The target is a SAM-dependent methyltransferase from Nostocales.

Target sequence: MQTQATQHPQVEWFSGYAEALPLPDNSVDGVISVLTIHHFHNLAKAFQEMQRVCRDGAIVLLTFDIRFAQKIWLYDYFPFLWEDALRFLQLNDLMNLITANTKRNVEAIPFLLPHDLTDLFAAAAWRRPELYLLPEVRAGISSFPLADPHLVERGVTSLVAELNSGEWMKKYGEICSLTEIDLGYRFLCAEL

Starting minibinder sequence: MERKYYIAQLDGKKFIIDLRAKYSPEEFKPVFAARPPNPGNLKEFSIELVKEILNTLGPDDLIF

All structures and binding outcomes here are computed predictions, not laboratory measurements.

Q: Does the binder mutation Val50→Phe improve predicted recognition of the target?

A: No, predicted recognition worsens greatly, and the starting design stays. In the binder's second helix, Val50 sits against target Val34, Leu62 and Phe187. Phenylalanine leaves Leu62 and reaches target Ile32, Val60 and Leu61, which suggests that the ring is too bulky for the space valine fills.

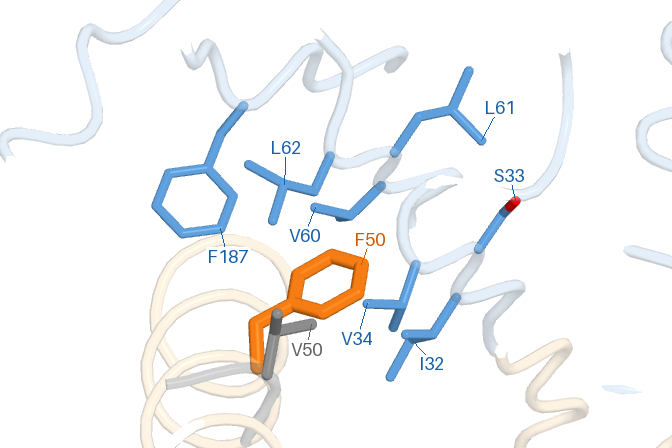
Val50→Phe, with the old side chain in gray, the new one in orange, and target residues including Val34, Leu62 and Phe187 in blue. Only one of the repeated predictions is pictured each time, with dashes for its possible hydrogen bonds; a bond that most other predictions lack is treated as absent in the text.

Q: In predicted binding, is Asp18→Asn/Leu42→Gln an improvement or a regression?

A: A regression, so it is dropped. In the binder's second strand, Asn18 keeps aspartate's hydrogen bonds but loses contact with target Ser33. In the second helix, Gln42 gives up leucine's contact with target Gly57. Either mutation could be responsible.

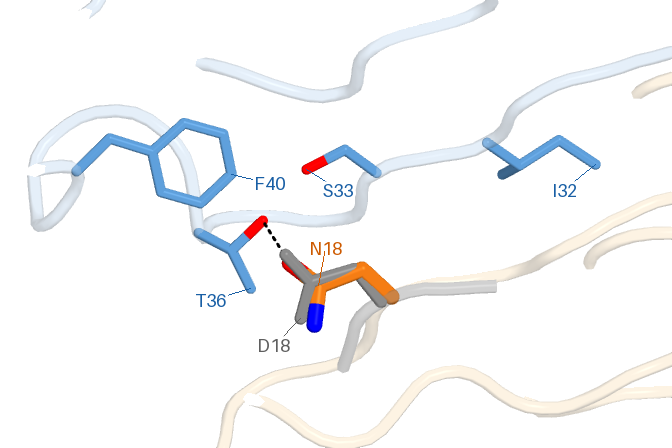
Asp18→Asn beside target Ile32, Ser33, Thr36 and Phe40.

Q: How does Glu2→Gln/Arg3→Lys compare with the best design so far: is it a predicted downgrade?

A: No, essentially a lateral move, and it is not kept. Near the binder's N-terminus, Gln2 touches the same target residues as glutamate did. Lys3 loses target Thr36 but retains Phe40 and the backbone bond to Gly16, plausibly because lysine, like arginine, is long and positively charged.

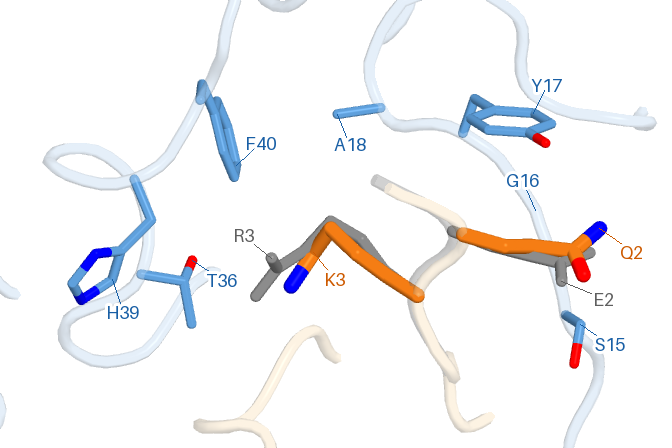
Glu2→Gln/Arg3→Lys with target Gly16, Tyr17, Thr36 and Phe40.

Q: What change in predicted affinity results from Glu2→Lys/Ile7→Lys?

A: Predicted affinity rises, and both mutations are carried forward. Lys2 keeps only its contact with target Tyr17. In the first strand, Lys7 stops packing against target Glu12 but retains their backbone pairing and its contact with target Phe14. Elsewhere, binder Leu10 and Phe32 reach target Pro9, and binder Arg20 gains a backbone bond to target Val34. These additions may explain the gain, though neither lysine can be credited alone.

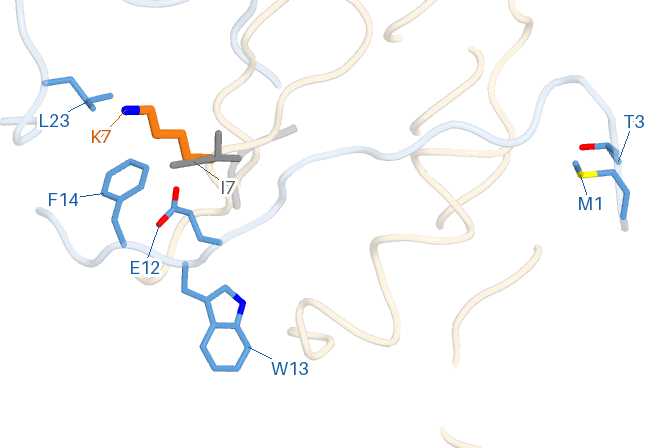
Ile7→Lys near target Glu12, Trp13, Phe14 and Leu23.

Q: Excuse the basic question, but what does Ile47→Trp do to predicted affinity?

A: It reduces it sharply, so isoleucine stays. From the second helix, Ile47 rests on target Phe187 and Cys189. Tryptophan keeps only Phe187, the binder shifts, and its Gln9 loses backbone pairing with target Gln10. The large indole probably cannot fit without displacing the helix.

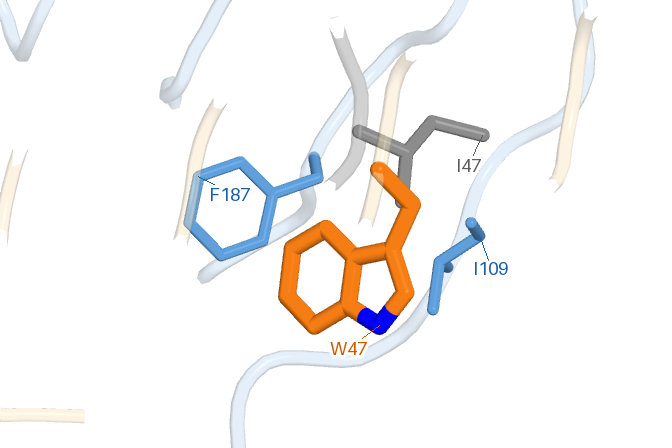
Ile47→Trp with target Ile109 and Phe187, the old binder overlaid on the new pose.

Q: Is the Ile17→Met/Ala21→Lys variant predicted to be the better binder?

A: No, it is predicted to be far worse and is discarded. Ile17, in the second strand, lies against target Ile32, while Ala21, in a loop, only grazes target Asp119. The variant cannot be placed reliably on the target, so there are no new contacts to explain the loss.

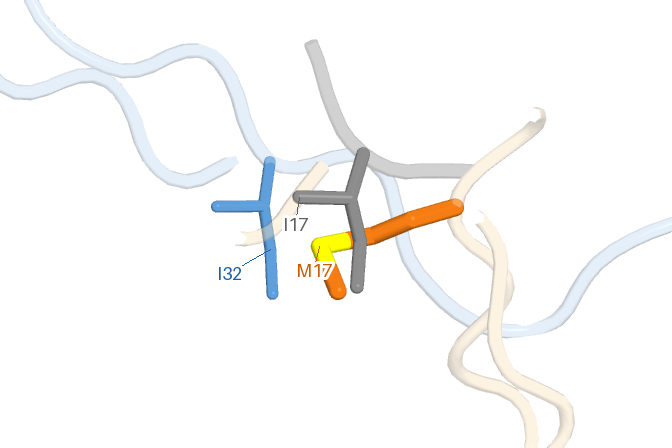
Ile17→Met beside target Ile32, the variant overlaid on the earlier design's pose.

Q: Does Lys4→Asp/Lys7→Met confer better predicted recognition?

A: No, predicted recognition is about the same, and both lysines stay. In the first strand, Asp4 trades packing against target Trp13 for a hydrogen bond to target Ser15. Met7 adds hydrophobic contacts with target Leu23 and Val28, but binder Arg20 and Tyr23 lose hydrogen bonds. Gains and losses may cancel.

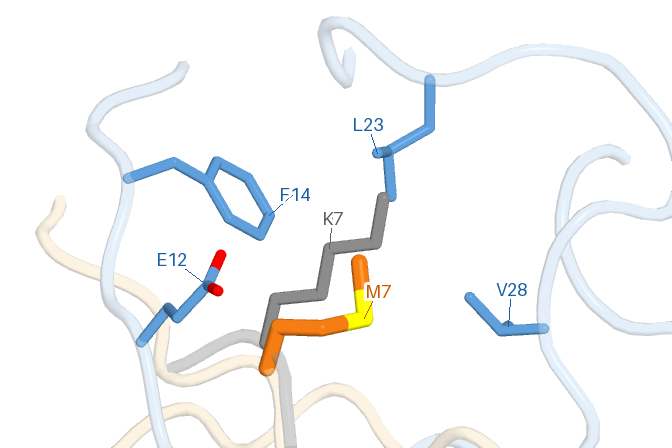
Lys7→Met with target Glu12, Phe14, Leu23 and Val28.

Q: In modelled binding, is Leu62→Phe an improvement or a regression over the best design so far?

A: Neither; it performs on par, and leucine is retained. Both side chains touch target Leu120 from the binder's C-terminal loop, so the aromatic ring seems to add little.

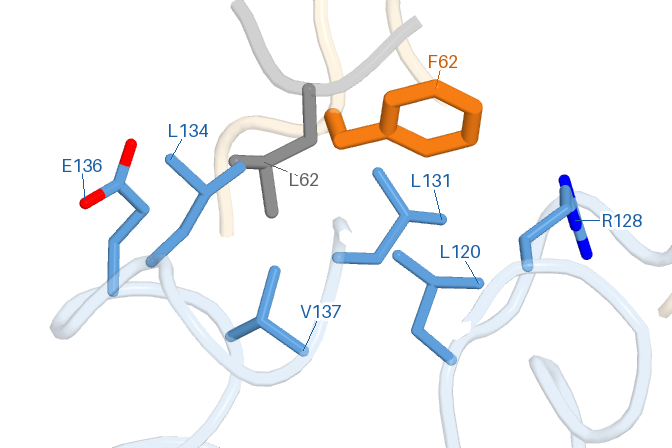
Leu62→Phe near target Leu120, Leu131 and Val137.

Q: Should Tyr6→Met/Ile17→Lys be considered a predicted downgrade?

A: Yes, a large one, and it is rejected. Before this round, binder Tyr6 lies against target Val11 and Trp13, and binder Ile17 against target Ile32. Afterward, no dependable arrangement of the complex emerges. Placing a charge against Ile32 is probably costly, and the earlier variant with Met17 also suggests a sensitive position, but neither round isolates it.

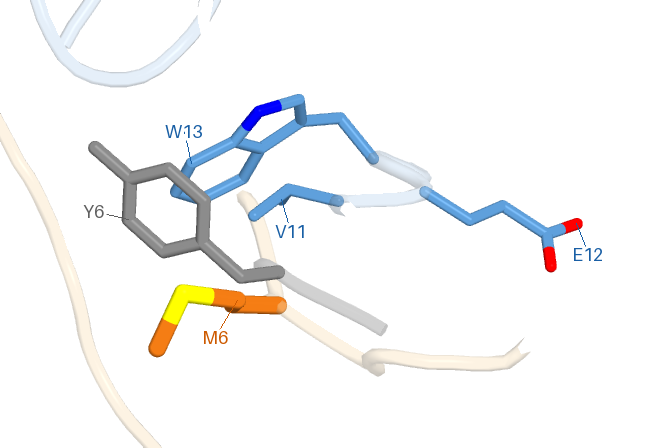
Tyr6→Met with target Val11, Glu12 and Trp13.

Q: How does predicted affinity change with Arg3→Tyr/Ile16→Glu?

A: Predicted affinity falls steeply, and neither mutation is kept. Both positions preserve their backbone bonds, and Tyr3 touches target His39 and Phe40. In the second strand, Ile16 nestles among target Phe14, Leu23 and Val31, whereas Glu16 meets target Leu21, Leu23 and Val28. A carboxylate in such oily surroundings is a likely cause, though Tyr3 may contribute.

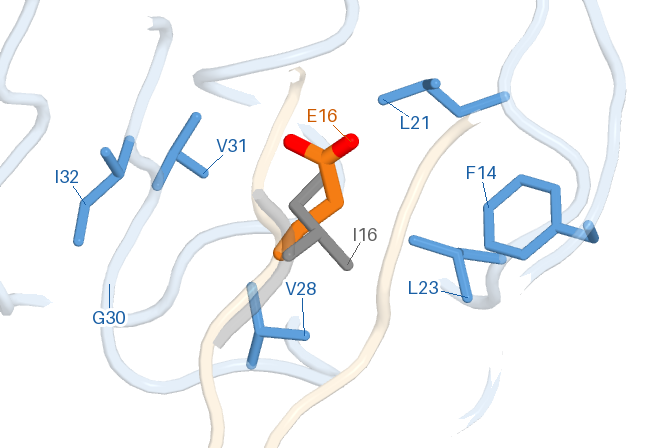
Ile16→Glu among target Phe14, Leu21, Leu23, Val28 and Val31.

Q: What does Phe28→Asn/Ala33→Ile do to expected affinity?

A: It reduces it, and the pair is dropped. In the binder's first helix, Phe28 touches target Val11 and Ala33 touches target Pro9. Neither replacement holds a lasting contact. Asparagine lacks the ring's hydrophobic surface, and isoleucine may be too large for alanine's place.

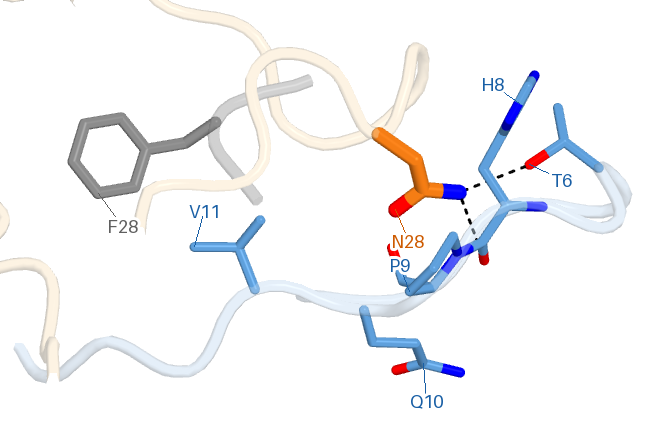
Phe28→Asn near target Pro9, Gln10 and Val11, the old binder overlaid on the new pose.

Q: Is Leu10→Ala/Lys43→Tyr predicted to make a better binder?

A: No, it is predicted to be much worse and is set aside. Shortening Leu10 in the first strand removes its contacts with target Gln7 and Pro9. In the second helix, Tyr43 still touches target Cys189 but loses lysine's salt bridge to target Glu107 and its contact with Glu191. Both the lost packing and the lost charge pairing could matter.

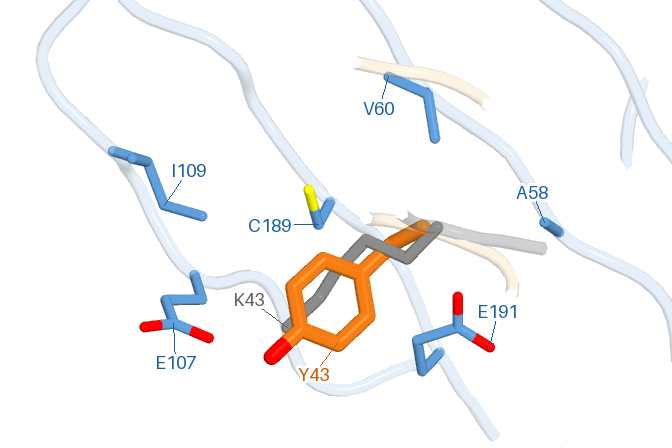
Lys43→Tyr with target Glu107, Cys189 and Glu191.

Q: Would Tyr6→Ala/Val50→Leu count as a predicted downgrade from the best design so far?

A: Yes, a downgrade, so it is not adopted. Ala6 keeps target Trp13 but loses target Val11, as do binder Pro25 and Phe28. Leu50 adds target Ile32 and Leu62 to valine's contacts. Crowding at position 50 would fit the phenylalanine result, but uncovering Val11 is also a plausible cause.

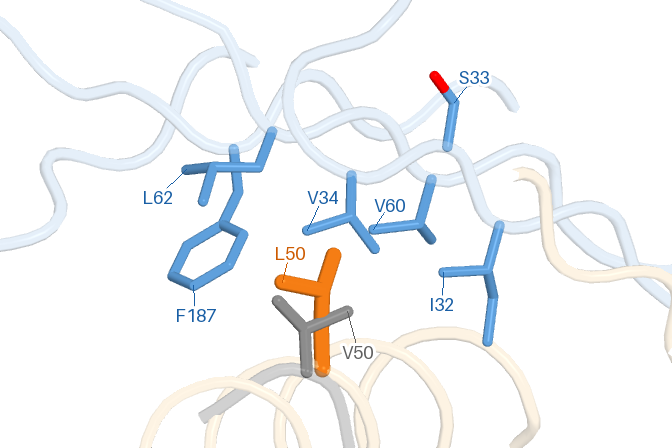
Val50→Leu among target Ile32, Val34, Leu62 and Phe187.

Q: What happens to predicted affinity with Lys29→Ala?

A: Predicted affinity rises, and the mutation is carried forward. In the first helix, Lys29 touches target Pro9 and Val11. Alanine keeps only Val11, while binder Lys2 gains contact with target Gly16. The contacts do not clearly explain the improvement; a methyl group may suit this nonpolar patch better than a long, charged chain.

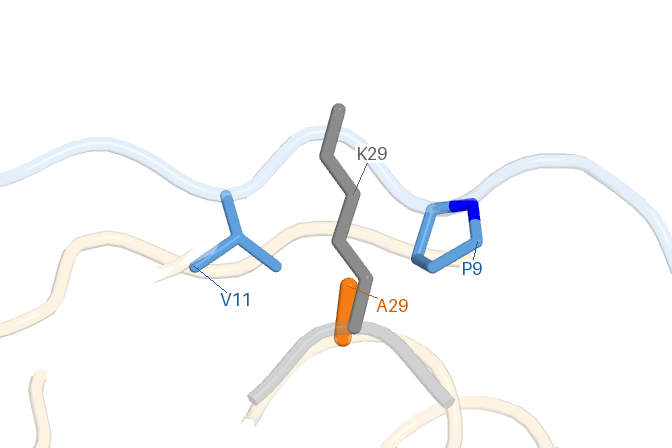
Lys29→Ala beside target Pro9 and Val11.

Q: Put simply, what does Asp18→Met/Ala33→Glu do to computed affinity?

A: It reduces it, so both mutations are discarded. Met18 keeps the backbone pairing and reaches target Leu21, Phe40 and Met50, but loses aspartate's hydrogen bond to target Thr36. Binder Arg3 also loses target Thr36 and Phe40, perhaps displaced by methionine. Glu33 gives up alanine's contact with target Pro9, so the cost may be shared.

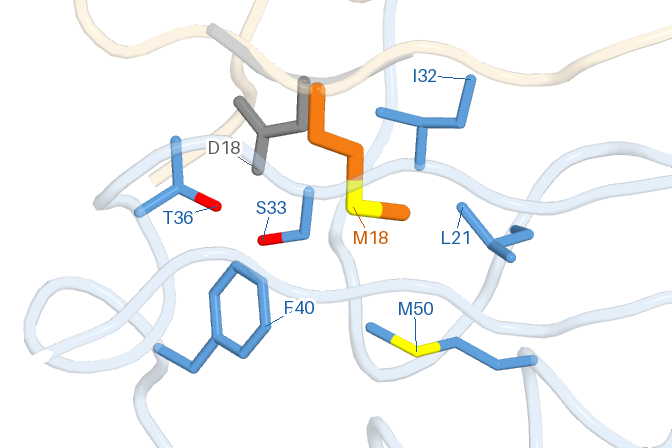
Asp18→Met with target Leu21, Thr36, Phe40 and Met50.

Q: Which design is predicted to be best overall?

A: The one carrying Glu2→Lys/Ile7→Lys/Lys29→Ala. It is predicted to bind far better than the starting design, and its interface is modelled with confidence.

Final sequence: MKRKYYKAQLDGKKFIIDLRAKYSPEEFAPVFAARPPNPGNLKEFSIELVKEILNTLGPDDLIF

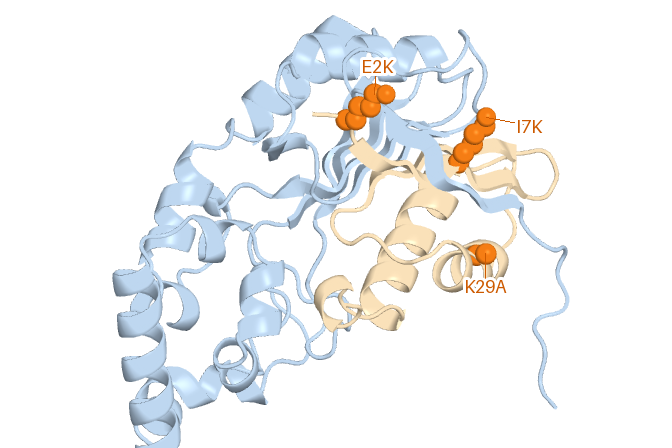
The whole final complex, with the target in pale blue, the binder in pale orange, and side chains that differ from the start as orange spheres.

Q: What does this target want from a binder?

A: The predictions favor a binder whose first strand pairs with the target backbone from Gln10 to Gly16, and whose second pairs from Asp29 to Val34. Along these strands they favor hydrophobic Tyr6, Leu10, Ile16 and Ile17, with Asp18 bonding to target Thr36, although this evidence comes from paired mutations. Binder Arg20 and Leu54 to Leu57 engage the target loop around Asp119 but were never varied.

In the first helix, the favored arrangement places aromatic Phe28 and small Ala29 and Ala33 over target Pro9 and Val11. In the second, it places positive Lys43 by target Glu107, and aliphatic Ile47 and Val50 against target Phe187. Lysines at binder positions 2 and 7 help as a pair, while positions 4 and 62 tolerate the changes tried.

The predictions argue against large rings at binder positions 47 and 50 and, less directly, against charges at 16 and 17. Touching more of the target does not by itself improve predicted binding; side chains that match the size and polarity of their surroundings appear to matter more.